Student: The target is a Bacillus alkaline phosphatase, possibly just one domain: MANLIRKLRHPKEPQNLSFTATSDSISVKWDAVEGATSYNVYRGADKRLDKNVTDTSYVATGMNPDTKLTINVTAVNEAGESPMSEIVTQTEPASTGE

The starting design is an antibody Fv: VH: QVQLQESGPGLVKPSETLSLTCTVSGFSSISGAVHWVRQAPGKGLEWLGVINSEGDTIYNTPFTSRLTISVDTSKNQFSLKLSSVTAADTAVYYCARKDIVAGYHWGQGTLVTVSS VL: EIVLTQSPDFQSVTPKEKVTITCRASQSVSAYLHWYQQKPDQSPKLLIKHVSTLLSGIPSRFSGSGSGTDFTLTINSLEAEDAATYYCQQVYEYPYTFGQGTKLEIK

The two are predicted to dock like this:
Amino acid sequence: MANLIRKLRHPKEPQNLSFTATSDSISVKWDAVEGATSYNVYRGADKRLDKNVTDTSYVATGMNPDTKLTINVTAVNEAGESPMSEIVTQTEPASTGE
Amino acid sequence: QVQLQESGPGLVKPSETLSLTCTVSGFSSISGAVHWVRQAPGKGLEWLGVINSEGDTIYNTPFTSRLTISVDTSKNQFSLKLSSVTAADTAVYYCARKDIVAGYHWGQGTLVTVSS
Amino acid sequence: EIVLTQSPDFQSVTPKEKVTITCRASQSVSAYLHWYQQKPDQSPKLLIKHVSTLLSGIPSRFSGSGSGTDFTLTINSLEAEDAATYYCQQVYEYPYTFGQGTKLEIK
Repeated sequence: MANLIRKLRHPKEPQNLSFTATSDSISVKWDAVEGATSYNVYRGADKRLDKNVTDTSYVATGMNPDTKLTINVTAVNEAGESPMSEIVTQTEPASTGE
Repeated sequence: QVQLQESGPGLVKPSETLSLTCTVSGFSSISGAVHWVRQAPGKGLEWLGVINSEGDTIYNTPFTSRLTISVDTSKNQFSLKLSSVTAADTAVYYCARKDIVAGYHWGQGTLVTVSS
Repeated sequence: EIVLTQSPDFQSVTPKEKVTITCRASQSVSAYLHWYQQKPDQSPKLLIKHVSTLLSGIPSRFSGSGSGTDFTLTINSLEAEDAATYYCQQVYEYPYTFGQGTKLEIK
């Protein structure tokens, strides 16, 4: 009964977004959302849909050093998509090693 | 690309049952819920109810005694029945589907006129 | 049931002007508020989901703002093609509800 009702409710936005970075990548994580079957990941300040993932993480590679990237994540179930949760990430500075 | 098409009779007599079908085509990695919405001529949008691919439904309160929404997942086909119709049920009826990637897709709508 | 009240019901607007449409909810809907555009004899088209997120292909002159009970749709520089009726919809709780609509016409 409760599980059936939850399948018809919109999901809540993901919580506890965090990131780690290298000089050319970022990795974002978030807490699993109850009832979510997947997550949409939106990339950039213009919030362009980049990927639908089933895990609670996302990796962007091939980035320039010291570069900001805005990431928005939504939870998805059959009833719909949650509002966005936003995190601003930044790659590490370039290595000083030649 | 997801497409929705409503179909059914354009004319229904008062006290009879209005019956509509929404056929969904296109690819989907996951079934989305289908919503039914109607719009009386010259009026606003009225949400009727929702059904998921497992047949779970929620109806708008005024319609709980007259409205039945059902699904045949083998045909990607959703049905709406509204019993005991009156002239107040004359409207364009839409089905709309949420897609996890593409957002909402609406059918073109079908006009149902309730008249003697 | 959550009632959405739009303002204004009708507005006649000169091209290139800024247009603001409001939607007030009878109780908080958090960020679960969508905006639709409907042109005559067409089905509704989703413009903005969850207050401020533009759908793909929607011109950037459209924007949305607000939270809780008070929401705004803005058309920054009106084009003739924007003449339509606009609806807000809450998807916070069932039954979902629409505002009564705001009709925009070109002067």

How does it sit on the target?

Tutor: The prediction cannot place it reliably. All structures and mutation effects here come from computational modelling, not measurement. Residues are numbered sequentially along each chain, without an antibody numbering scheme, and binder residues carry VH or VL.

Student: What does VH D56Y+T57I do in CDR-H2?

Tutor: Without a settled pose, neither original residue has known partners. The mutant ranks worse than the start. It trades an acid and a small polar residue for more hydrophobic ones, but remains unplaced, so contacts cannot explain the drop.

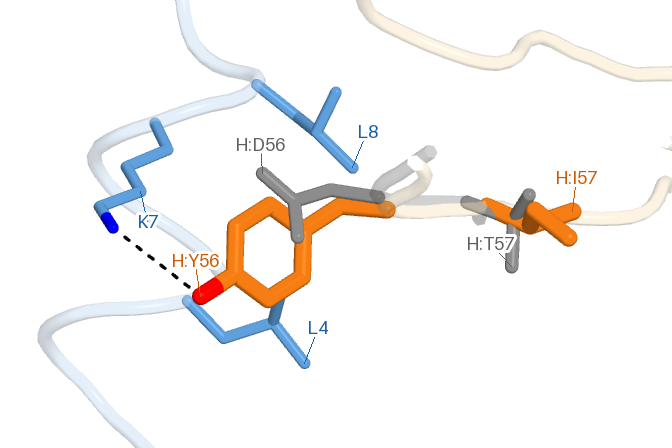
VH D56Y+T57I with target L4, K7 and L8, showing old side chains in gray, new ones in orange and target residues in blue. Throughout, dashed lines are the polar contacts of just the one model drawn; the discussion ignores those that don't recur across predictions.

Student: And VH G32N+S53K, adding an amide to CDR-H1 and a positive charge to CDR-H2?

Tutor: It ranks about level with the start, and its position is still uncertain.

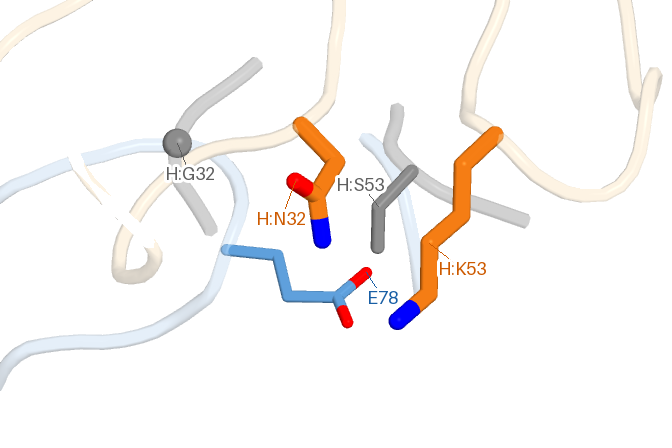
VH G32N+S53K with target E78.

Student: What about VH A33K + VL Y94A?

Tutor: This lengthens a CDR-H1 side chain and removes a ring from CDR-L3. It comes out behind in the prediction, with no dependable pose to show why.

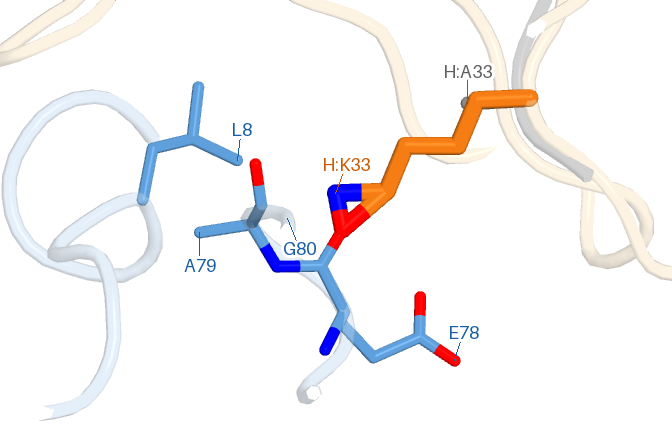
VH A33K, with the old binder laid onto the new pose, and target L8, E78, A79 and G80.

Student: How does VH S53G + VL V91F fare?

Tutor: CDR-H2 loses a hydroxyl and CDR-L3 gains a ring. The ranking hardly moves, and the placement stays unresolved.

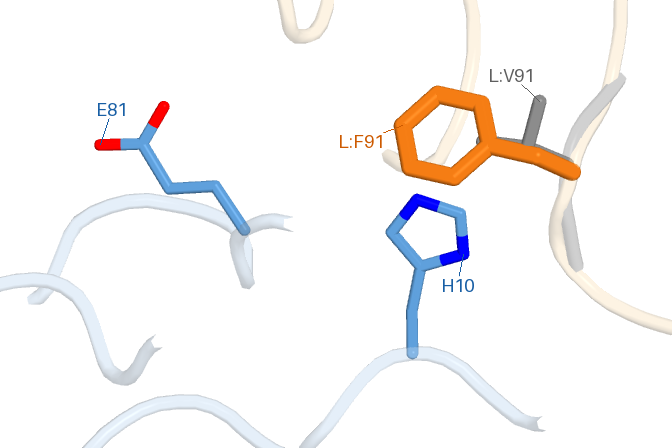
VL V91F with target H10 and E81.

Student: And VH A33K + VL Y92N, which swaps a CDR-L3 ring for an amide?

Tutor: That is a poorer predicted binder, again without a settled pose. Both mutants containing VH A33K fall behind, so lysine may fit badly there, though neither isolates it.

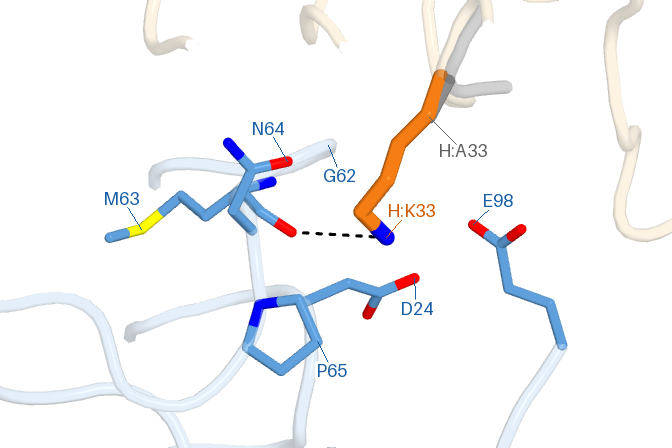
VH A33K, with the old binder laid onto the new pose, and target D24, G62, M63, N64, P65 and E98.

Student: What does VL Y32L do alone?

Tutor: It replaces a CDR-L1 tyrosine with a branched aliphatic residue, and ranks worse. The ring or its hydroxyl may be useful, although no reliable contacts show how.

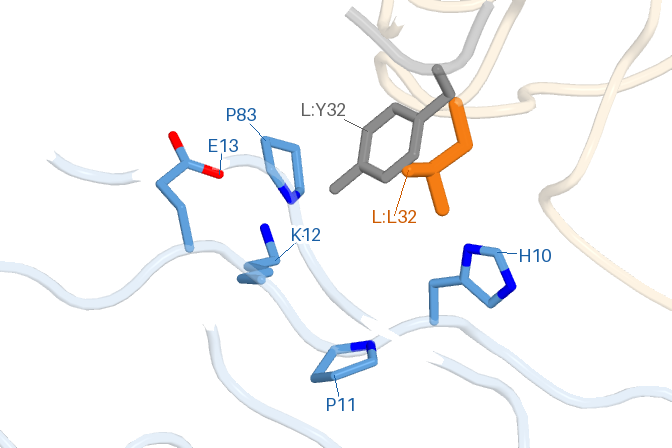
VL Y32L with target H10, P11, K12, E13 and P83.

Student: And in the pair VH D56G + VL Y32L?

Tutor: With the CDR-H2 acid removed too, the design comes out behind the start and remains unplaced. The glycine's own effect is unclear.

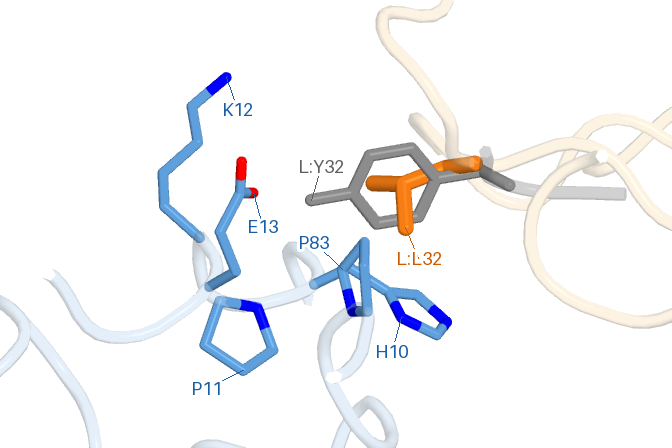
VL Y32L in the paired mutant, with target H10, P11, K12, E13 and P83.

Student: What about VH G32E?

Tutor: Putting an acid in place of this CDR-H1 glycine gives a poorer predicted binder. Charge, bulk or lost flexibility could be responsible; the pose is too uncertain to say.

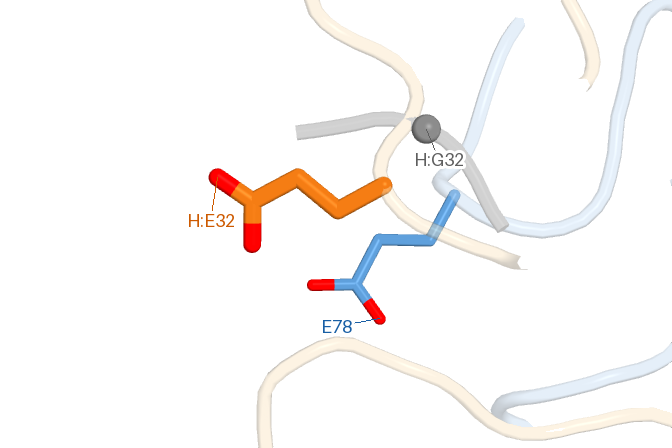
VH G32E with target E78.

Student: How about VH K98F+I100P?

Tutor: These CDR-H3 residues have no known partners in the start, which is still the current lead. The mutant ranks far better and takes over, now with a defined pose. VH F98 rests against target V76, G80 and E81, while VH P100 contacts target V76 and hydrogen-bonds through its backbone to target N40. Plausibly the ring covers the valine and glycine better than a charged lysine can, while proline stiffens the loop. Neither mutation can be credited alone.

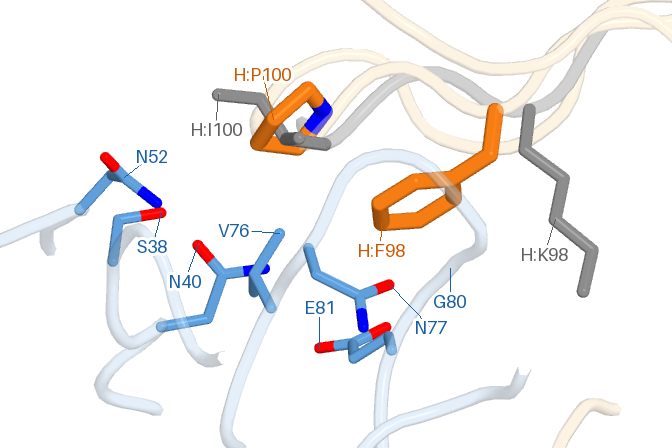
VH K98F+I100P with target S38, N40, N52, V76, N77, G80 and E81.

Student: On that background, what does VL Y32H+H50M do?

Tutor: VL Y32 lies against target H10 and P83 and hydrogen-bonds to the P11 backbone. VL H50, in CDR-L2, covers target E81, S82 and P83, hydrogen-bonding to the backbone of the first two. The mutant ranks about the same and is not kept. VL H32 retains the P11 bond and P83 contact, while VL M50 touches target H10, S82 and P83. Methionine's packing may offset the lost hydrogen bonds.

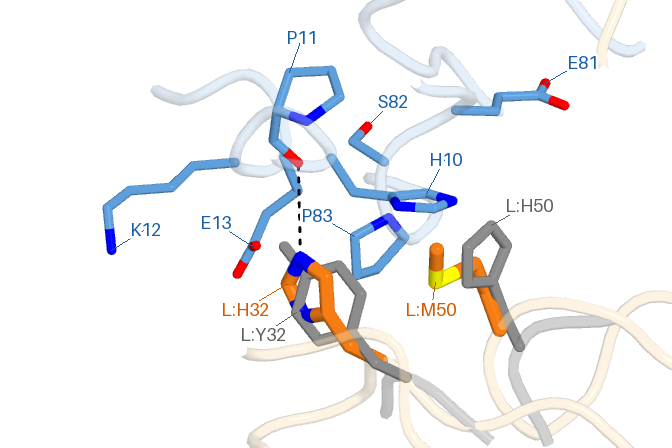
VL Y32H+H50M with target H10, P11, K12, E13, E81, S82 and P83.

Student: And VH N52S+F98E?

Tutor: VH N52, in CDR-H2, touches target L8, and VH F98 covers target V76, G80 and E81. This pair comes out far behind the current lead, and the defined pose is lost. Replacing the ring with an acid beside target E81 probably costs packing and adds repulsion, but shortening VH N52 may also matter.

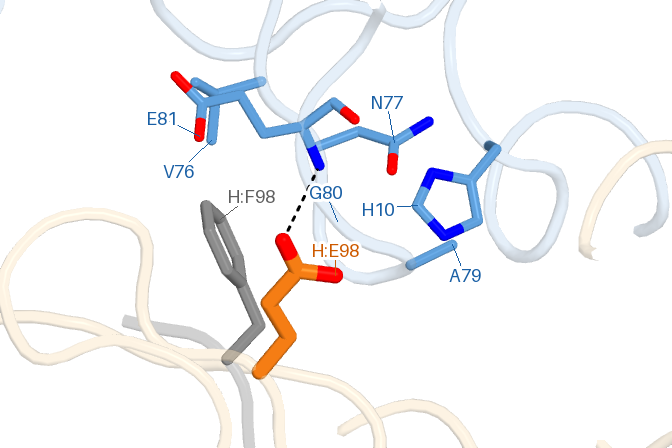
VH F98E with target H10, V76, N77, A79, G80 and E81.

Student: What happens with VL T53I+V91T?

Tutor: VL T53, in CDR-L2, only grazes target M84, and VL V91 sits against target H10. The mutant is a better predicted binder and becomes the current lead. VL I53 meets target K47 and M84, whereas VL T91 just brushes H10. Elsewhere, VH V50 gains contact with target L8, and VL H50 loses its bond to the target S82 backbone. Isoleucine's larger nonpolar surface likely suits methionine and the lysine's hydrocarbon stem, though its contribution is not isolated.

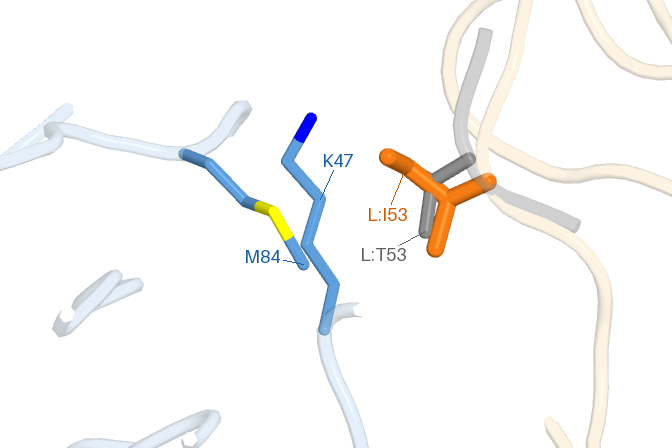
VL T53I with target K47 and M84.

Student: And VH I58F + VL T91L?

Tutor: VH I58, in CDR-H2, lies against I5 and L8 of the target helix, while VL T91 scarcely reaches target H10. The ranking is essentially unchanged, so the current lead stays. VL L91 and VL Y96 now pack against H10, but VH F58 loses I5 and only skims L8. The gain and loss may cancel.

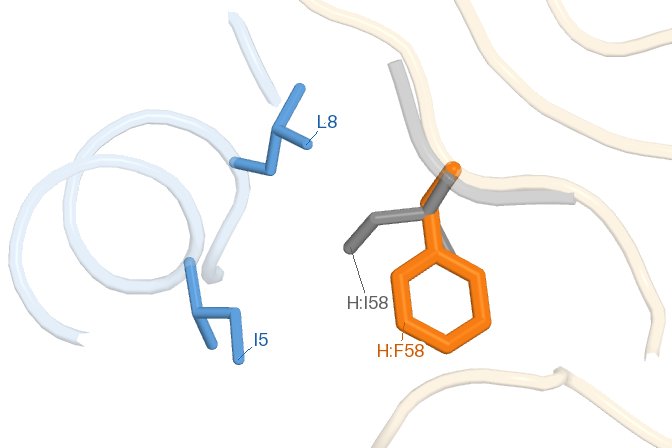
VH I58F with target I5 and L8.

Student: What does VH S31K do?

Tutor: This CDR-H1 serine makes marginal contact with target E78. The mutant comes out ahead in the prediction and is carried forward. Lysine packs against E78, probably thanks to its longer reach. The opposite charges may help, although no salt bridge is modelled.

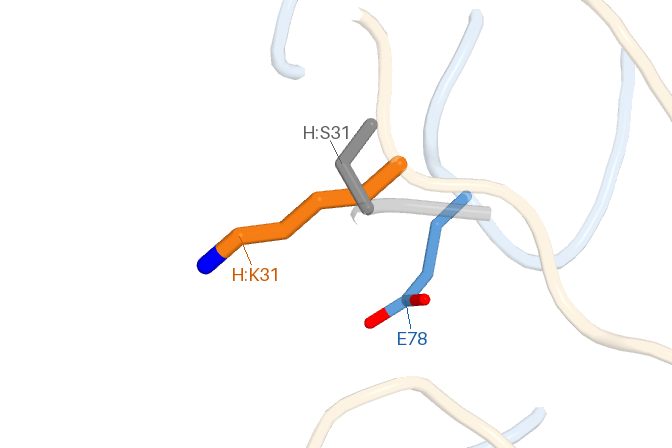
VH S31K with target E78.

Student: How about VH N52H + VL H50S?

Tutor: VH N52 now touches target L8 and E78. VL H50 lies along target E81 to P83 and hydrogen-bonds to the E81 backbone. The mutant ranks far worse and can no longer be placed reliably. Histidine may crowd the asparagine's site, or serine may be too short to cover the target loop; the pair cannot separate these possibilities.

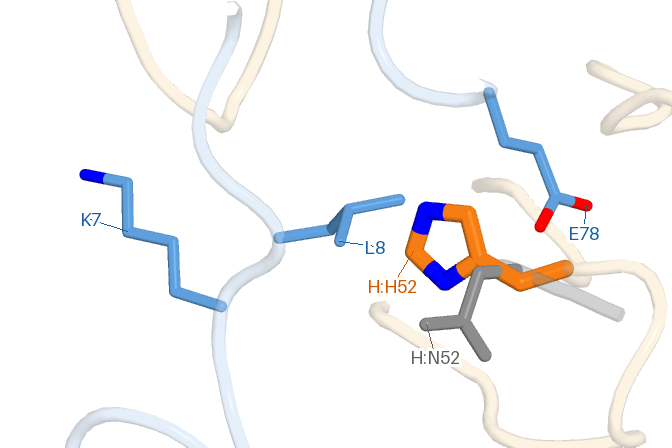
VH N52H with target K7, L8 and E78.

Student: Which design is best overall?

Tutor: The one carrying VH S31K+K98F+I100P and VL T53I+V91T. It is a far better predicted binder than the start, with moderate confidence in its interface. Its sequence is: VH: QVQLQESGPGLVKPSETLSLTCTVSGFSSIKGAVHWVRQAPGKGLEWLGVINSEGDTIYNTPFTSRLTISVDTSKNQFSLKLSSVTAADTAVYYCARFDPVAGYHWGQGTLVTVSS VL: EIVLTQSPDFQSVTPKEKVTITCRASQSVSAYLHWYQQKPDQSPKLLIKHVSILLSGIPSRFSGSGSGTDFTLTINSLEAEDAATYYCQQTYEYPYTFGQGTKLEIK

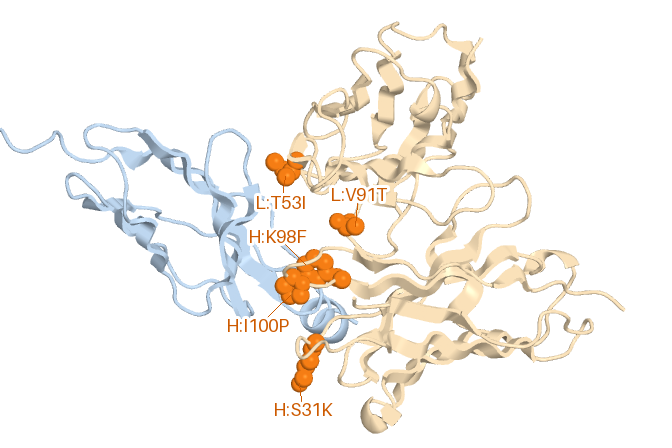
The final complex, with the target pale blue, the binder pale orange and side chains that differ from the start as orange spheres.

Student: So what does this target want from a binder?

Tutor: The predictions favor covering its E78 to M84 loop and the neighboring strands. The largest gain comes with an aromatic ring at VH 98 and proline at VH 100 together, both against target V76. Target E78 is met by a long lysine at VH 31 and hydrogen bonds from VH S53 and the VH A33 backbone. Framework residue VL K49 forms a salt bridge with target E81, and a hydrophobic isoleucine at VL 53 reaches target K47 and M84.

Around target P83, they favor a hydrogen-bonding ring at VL 32 and a sizeable residue, histidine or methionine, at VL 50. On the target helix, L8 is surrounded by VH V50, N52, D56 and I58 and by VL Y94. VL 91 appears fairly tolerant.

They disfavor VL Y32L and VH G32E, each seen alone on the starting design. On evidence from pairs only, they also argue against an acid at VH 98, lysine at VH 33, serine at VL 50, and replacing VH N52 or VH D56.